# Mutating a minibinder against an Alcaligenaceae antitoxin protein

The target is the antitoxin Xre/MbcA/ParS-like toxin-binding domain-containing protein from Alcaligenaceae.

Target sequence: MNEQDRGKVLRGCLDKRMLATLGTAYPAQGRQYTHLTPRIVAALGEIQSLSQIELPLLPTEDLGTLDRTDVTALYRMLRTVYLAELVFGDACRARDWLCAPKRRLRGRVPLLIAGHLEHAHRLEHWLMEIDEGCRL

Starting binder sequence: MKIDVKGLSPKEIRKIFASALKLVLAFGRSYAEDDDDSKVSREELDYYLEIVKELAKETKNEKLKAWLKFILLLLEQVKETIDAEES

Folding the sequences together gives this model.
Amino acid sequence: MNEQDRGKVLRGCLDKRMLATLGTAYPAQGRQYTHLTPRIVAALGEIQSLSQIELPLLPTEDLGTLDRTDVTALYRMLRTVYLAELVFGDACRARDWLCAPKRRLRGRVPLLIAGHLEHAHRLEHWLMEIDEGCRL
Amino acid sequence: MKIDVKGLSPKEIRKIFASALKLVLAFGRSYAEDDDDSKVSREELDYYLEIVKELAKETKNEKLKAWLKFILLLLEQVKETIDAEES
């Protein structure tokens, strides 16, 4: 399997996991941010319907206290977390990497900045570099 | 502070989830931009740390528990970051 095929497999796994959690695999189409909020609400609603301890519906503002910036940041954080888990093959190792300050990030912790657009892109690229190196 | 999550209504639990998430996301925006205008109350952070930890322990639904553990991890990292900056 060449490098390009491996990258496609990893992206496919990530997209499937995002779809399973949030009901969408394609939130990064900038012009489509208005579609992300309903899909996150639907994913959270699915969780409620499966709960043994029922979380009631929000009165009239289901996740309405979260604005589009919040929802988009949450998506980016989850995507980064899931990618790290796929790359390291282990949730504990992914957590350790995500929670350790990085010199490349000026001492910042990846998990806490993963919601920021530019940092999310940098972190995804970095994780893909790590994956490539581990598989060579 | 000790918090009895069994006395919380479902509406209160959902508000706690959303509020904890907003706190973490607000901190992350300031932190990513090195903006000193972030106002994260340590008392508020400690409140959400304790209550989310207890909710994660008591929840039986796997998907909800995973969400609570994710929020808990985020809250813990915010606290560790603030603690490190104060030392």

All structures and outcomes here are computed predictions, and none has been measured in an experiment.

## Mutant 1

What happens on changing leucine 25 to tryptophan in the binder's first helix?

Result: Predicted affinity falls sharply, so the starting sequence remains the working design. Leu25 rests against target Asp70 and Leu74, whereas the mutant cannot be placed reliably on the target. The large ring probably does not fit.

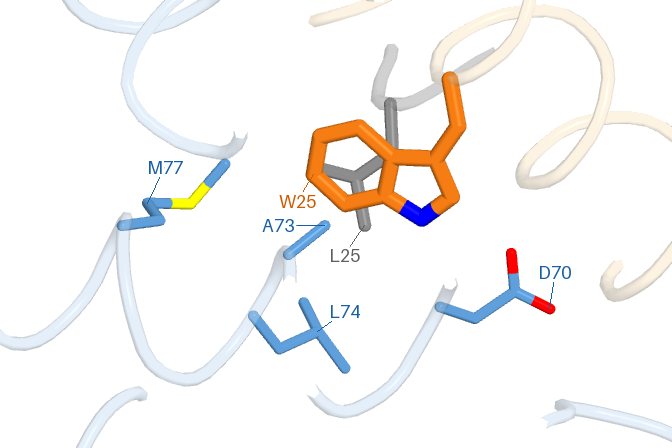
Leucine 25 to tryptophan, with the old side chain gray, the new one orange, and target Asp70, Ala73, Leu74 and Met77 blue. These views use one predicted model apiece and draw its polar contacts as dashes; the text follows the consensus of the predictions, so the two can differ.

## Mutant 2

How does the binder respond to changing lysine 11 to methionine in helix 1?

Result: Predicted affinity is about the same, and lysine stays. Lys11 has no consistent partner at this stage, and methionine only grazes target Asp62.

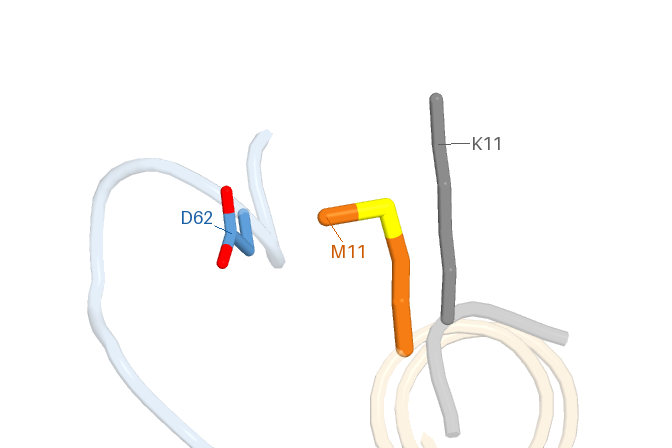
Lysine 11 to methionine, beside target Asp62.

## Mutant 3

What follows from changing lysine 22 to glutamate in binder helix 1?

Result: The predicted effect is negative, so lysine is retained. Lys22 hydrogen-bonds to the target's Thr65 backbone, contacts Leu66 and forms a salt bridge with Asp70. Glutamate still bonds to Thr65 and touches Leu66, and binder Lys63 gains contact with target Ile53 and Glu54. The salt bridge is gone, however, and placing an acid near Asp70 is probably unfavorable.

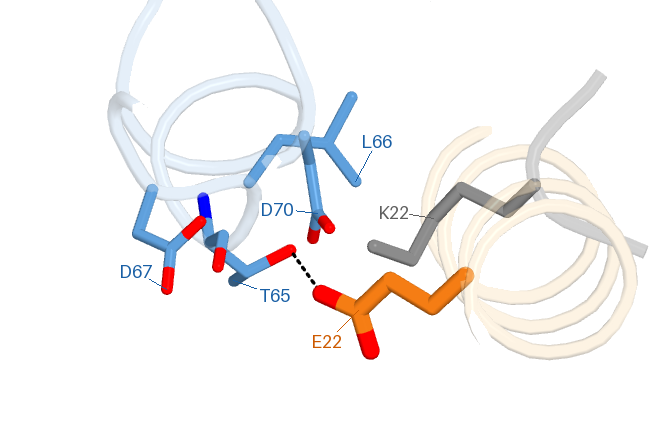
Lysine 22 to glutamate, with target Thr65, Leu66, Asp67 and Asp70.

## Mutant 4

What is the effect of changing threonine 59 to valine in a binder loop?

Result: The predicted effect is neutral, and the mutation is set aside. Neither side chain makes lasting contact with the target.

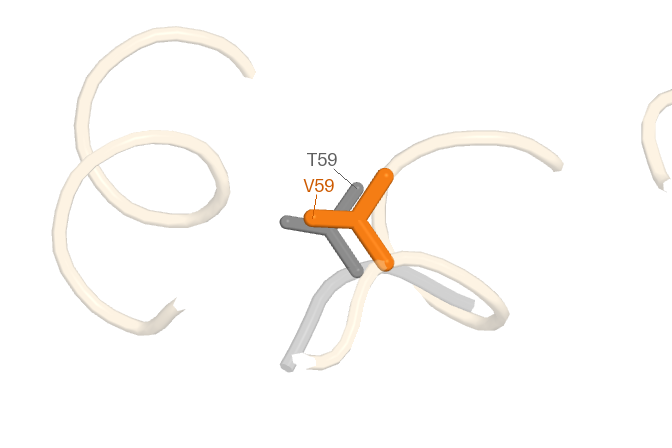
Threonine 59 to valine, with no target residue near enough to draw.

## Mutant 5

How does the design fare on changing glycine 28 to tryptophan in binder helix 1?

Result: Predicted affinity falls steeply, and glycine stays. Gly28 just brushes target Leu112, and with tryptophan no dependable binding arrangement emerges. The helix may lie too close to the target here to accept a bulky side chain.

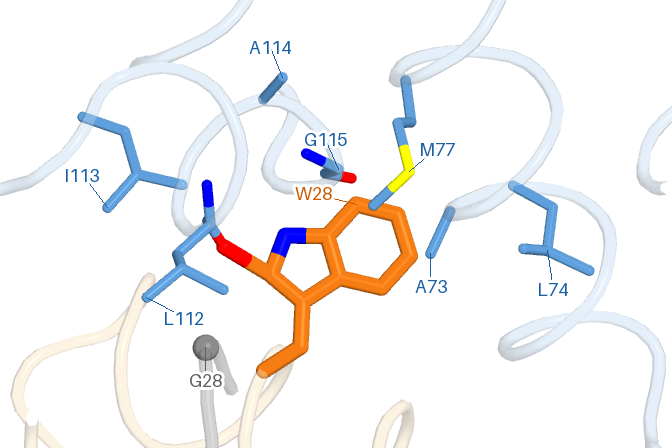
Glycine 28 to tryptophan, among target residues including Leu74, Met77, Leu112 and Ile113.

## Mutant 6

What comes of changing leucine 21 to lysine in binder helix 1?

Result: The predicted effect is strongly negative, so leucine remains. Leu21 makes hydrophobic contact with target Leu74, while the mutant's position on the target is uncertain. The cost of burying a charge is a likely cause.

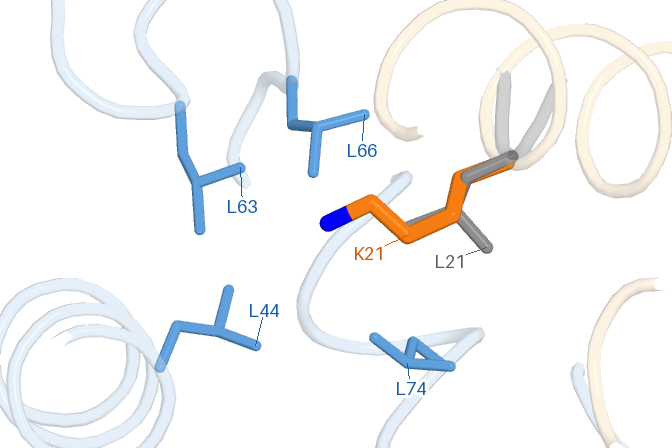
Leucine 21 to lysine, overlaid on the earlier complex near target Leu44, Leu63, Leu66 and Leu74.

## Mutant 7

What happens on changing leucine 73 to tyrosine in binder helix 3?

Result: Predicted affinity rises, and Tyr73 joins the working design. Leucine lies against target Arg95, and tyrosine keeps that contact while also reaching Cys99. Binder Trp67 gains contact with target Val41 too. The longer aromatic side chain plausibly covers more of this partly polar surface.

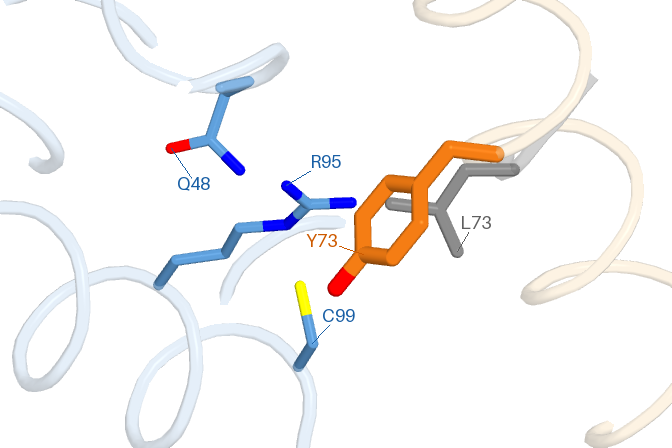
Leucine 73 to tyrosine, with target Gln48, Arg95 and Cys99.

## Mutant 8

How does the binder respond to changing phenylalanine 70 to methionine in helix 3?

Result: Predicted affinity falls, and phenylalanine is kept. Its ring spans target Leu44, Gly45 and Gln48, of which methionine reaches only Gln48. Binder Trp67, Tyr73 and Gln77 gain contacts, but binder Phe27 and Tyr31 lose theirs with target Leu112. A flat ring probably better suits the shallow surface over Gly45.

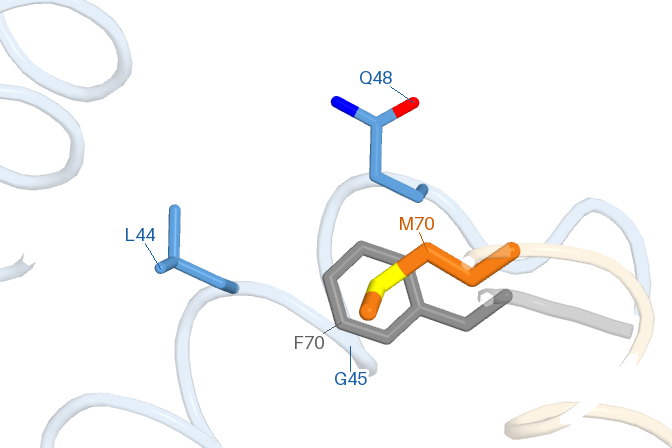
Phenylalanine 70 to methionine, against target Leu44, Gly45 and Gln48.

## Mutant 9

What follows from changing alanine 32 to glutamate in binder helix 1?

Result: The predicted effect is negative, so alanine stays. Ala32 nestles against target Ile113 and His116, and its backbone hydrogen-bonds to His119. Glutamate engages both histidines and adds a salt bridge to target Arg108, but leaves Ile113. Binder Tyr31 also loses contact with target Leu112 and its hydrogen bond to the Val109 backbone. These losses appear to outweigh the new charge pair.

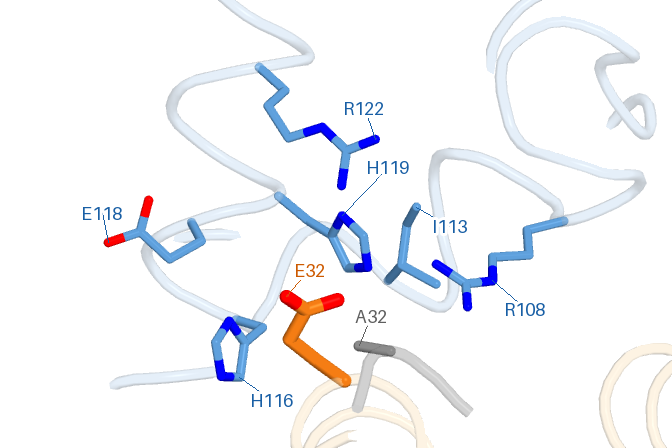
Alanine 32 to glutamate, near target Arg108, Ile113, His116 and His119.

## Mutant 10

What is the effect of changing leucine 25 to asparagine in binder helix 1?

Result: Predicted affinity falls markedly, and leucine is retained. Asparagine trades close packing against target Asp70 and Leu74 for hydrogen bonds to Asp70. The binder moves, gaining contacts with target Leu22 and Leu66 but losing others with Val41, Leu63 and Thr69. Taken with the tryptophan mutant, this suggests a need for a medium-sized hydrophobic side chain.

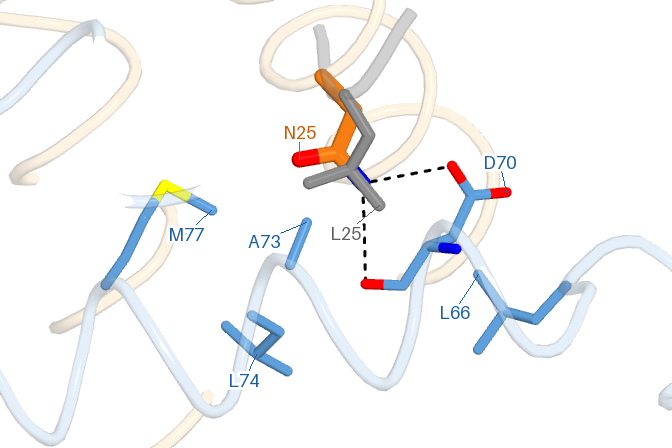
Leucine 25 to asparagine, with target Leu66, Asp70, Ala73, Leu74 and Met77.

## Mutant 11

How does the design fare on changing tryptophan 67 to tyrosine in binder helix 3?

Result: The predicted effect is positive, and Tyr67 is carried forward alongside Tyr73. Both tryptophan and tyrosine contact target Val41, Ala42, Leu55 and Leu58, but tyrosine adds a hydrogen bond to the Pro56 backbone. Making that bond while preserving the hydrophobic contacts probably explains the gain.

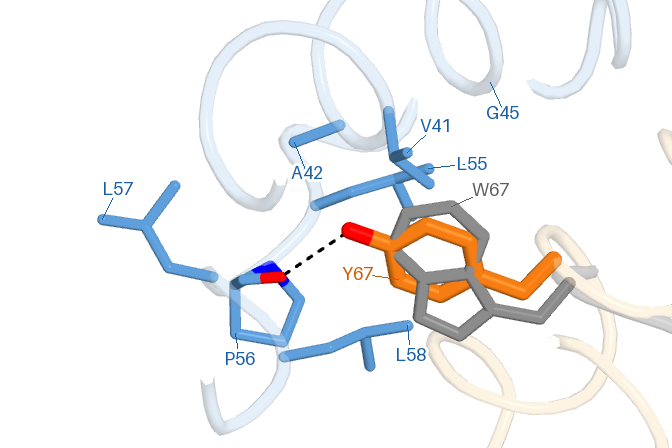
Tryptophan 67 to tyrosine, among target Val41, Ala42, Leu55, Pro56 and Leu58.

## Mutant 12

What comes of changing lysine 22 to leucine in binder helix 1?

Result: Predicted affinity falls sharply, so lysine stays. Lys22 now forms salt bridges with target Asp67 and Asp70, besides bonding to Thr65 and touching Leu66. Leucine keeps only the Leu66 contact, and binder Lys11 and Tyr31 lose interactions too. Polar bonding seems important here, which may be why glutamate, still bonded to Thr65, costs less.

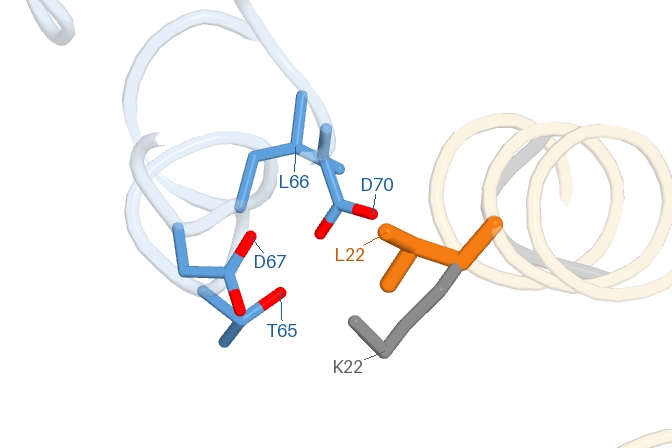
Lysine 22 to leucine, with target Thr65, Leu66, Asp67 and Asp70.

## Mutant 13

What happens on changing phenylalanine 27 to tyrosine in binder helix 1?

Result: Predicted affinity hardly moves, and phenylalanine remains. Tyrosine touches target Leu112 more lightly than phenylalanine does, and binder Asp34 loses its salt bridge to target Arg106. The interface seems to tolerate both changes.

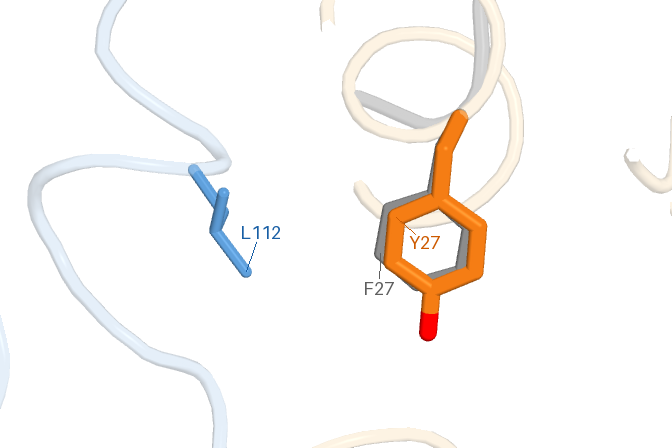
Phenylalanine 27 to tyrosine, beside target Leu112.

## Mutant 14

What follows from changing aspartate 34 to tyrosine in a binder loop?

Result: The predicted effect is neutral, so aspartate stays. Its salt bridges with target Arg106 and Arg108 give way to tyrosine lying against both arginines and His119, while binder Gln77 loses contact with target Cys99. The gains and losses may roughly cancel.

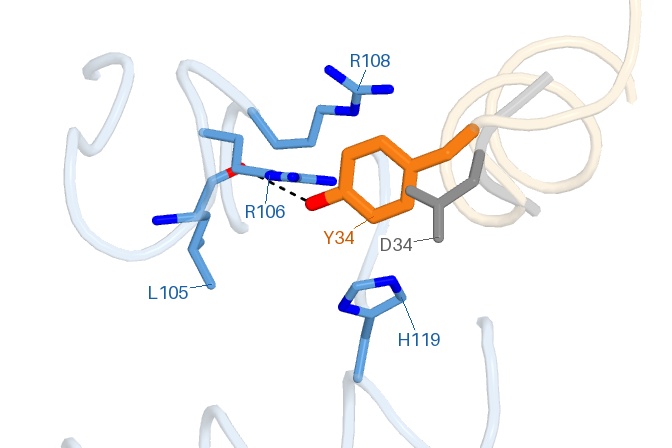
Aspartate 34 to tyrosine, with target Leu105, Arg106, Arg108 and His119.

## Mutant 15

How does the binder respond to changing its leucine 74 to alanine in helix 3?

Result: The predicted effect is strongly negative, and leucine is kept. Binder Leu74 sits against target Leu111, whereas alanine only skims Leu112. Binder Gln77 also parts from target Cys99. The shorter side chain probably leaves a gap in the hydrophobic interface.

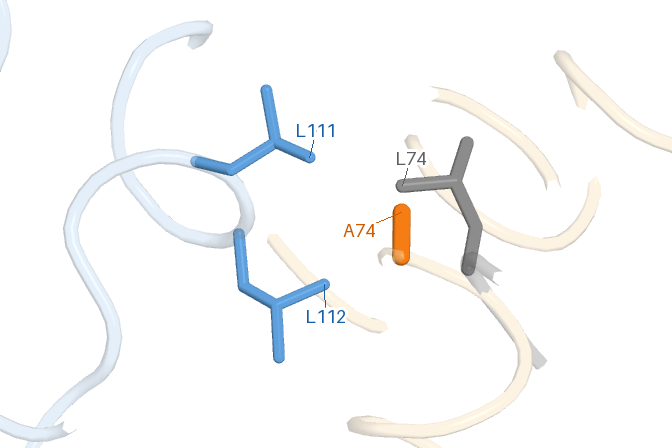
Binder leucine 74 to alanine, near target Leu111 and Leu112.

## Mutant 16

What is the effect of changing glutamate 33 to valine in binder helix 1?

Result: Predicted affinity holds about level, and glutamate remains. A hydrogen bond to target His116 is replaced by a glancing contact with target Arg108, suggesting that the bond contributes little.

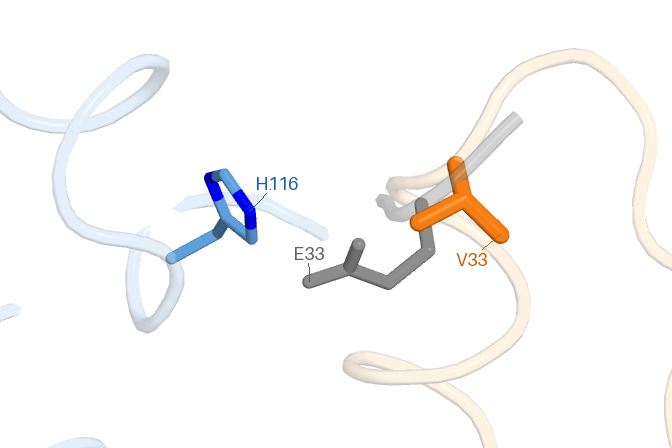
Glutamate 33 to valine, beside target His116.

## Mutant 17

What comes of changing glutamate 62 to aspartate in binder helix 3?

Result: Predicted affinity is essentially unchanged, and the working design keeps glutamate. Both acids make only marginal contact with target Ile53.

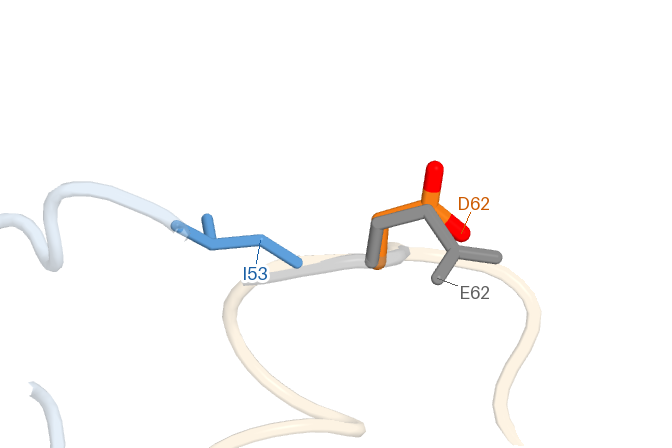
Glutamate 62 to aspartate, beside target Ile53.

## The final design

The best design carries two mutations, leucine 73 to tyrosine and tryptophan 67 to tyrosine. Its predicted affinity is far above that of the starting binder, and its interface is modelled with confidence.

Final binder sequence: MKIDVKGLSPKEIRKIFASALKLVLAFGRSYAEDDDDSKVSREELDYYLEIVKELAKETKNEKLKAYLKFILYLLEQVKETIDAEES

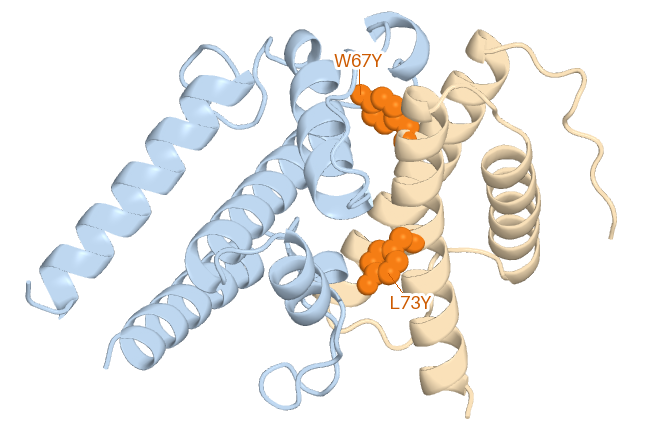
The final complex, with the target pale blue, the binder pale orange, and the mutated side chains Tyr67 and Tyr73 as orange spheres.

## What this target wants from a binder

On binder helix 1, the predictions favor medium-sized hydrophobic side chains at positions 21 and 25, facing target Leu74, and lysine at 22 to engage target Thr65, Asp67 and Asp70. Small residues are preferred at 28 and 32, near target Leu112 and Ile113.

On binder helix 3, they favor tyrosine at 67 for hydrophobic contact plus a bond to the target's Pro56 backbone, phenylalanine at 70 over target Gly45, tyrosine at 73 against target Arg95 and Cys99, and leucine at 74 against target Leu111.

Binder positions 11, 27, 33, 34, 59 and 62 each tolerate the one substitution tried. The predictions argue against bulky rings at 25 or 28, lysine at 21, asparagine at 25, glutamate at 32, removing the positive charge at 22, and giving up the ring at 70 or the hydrophobic bulk at 74.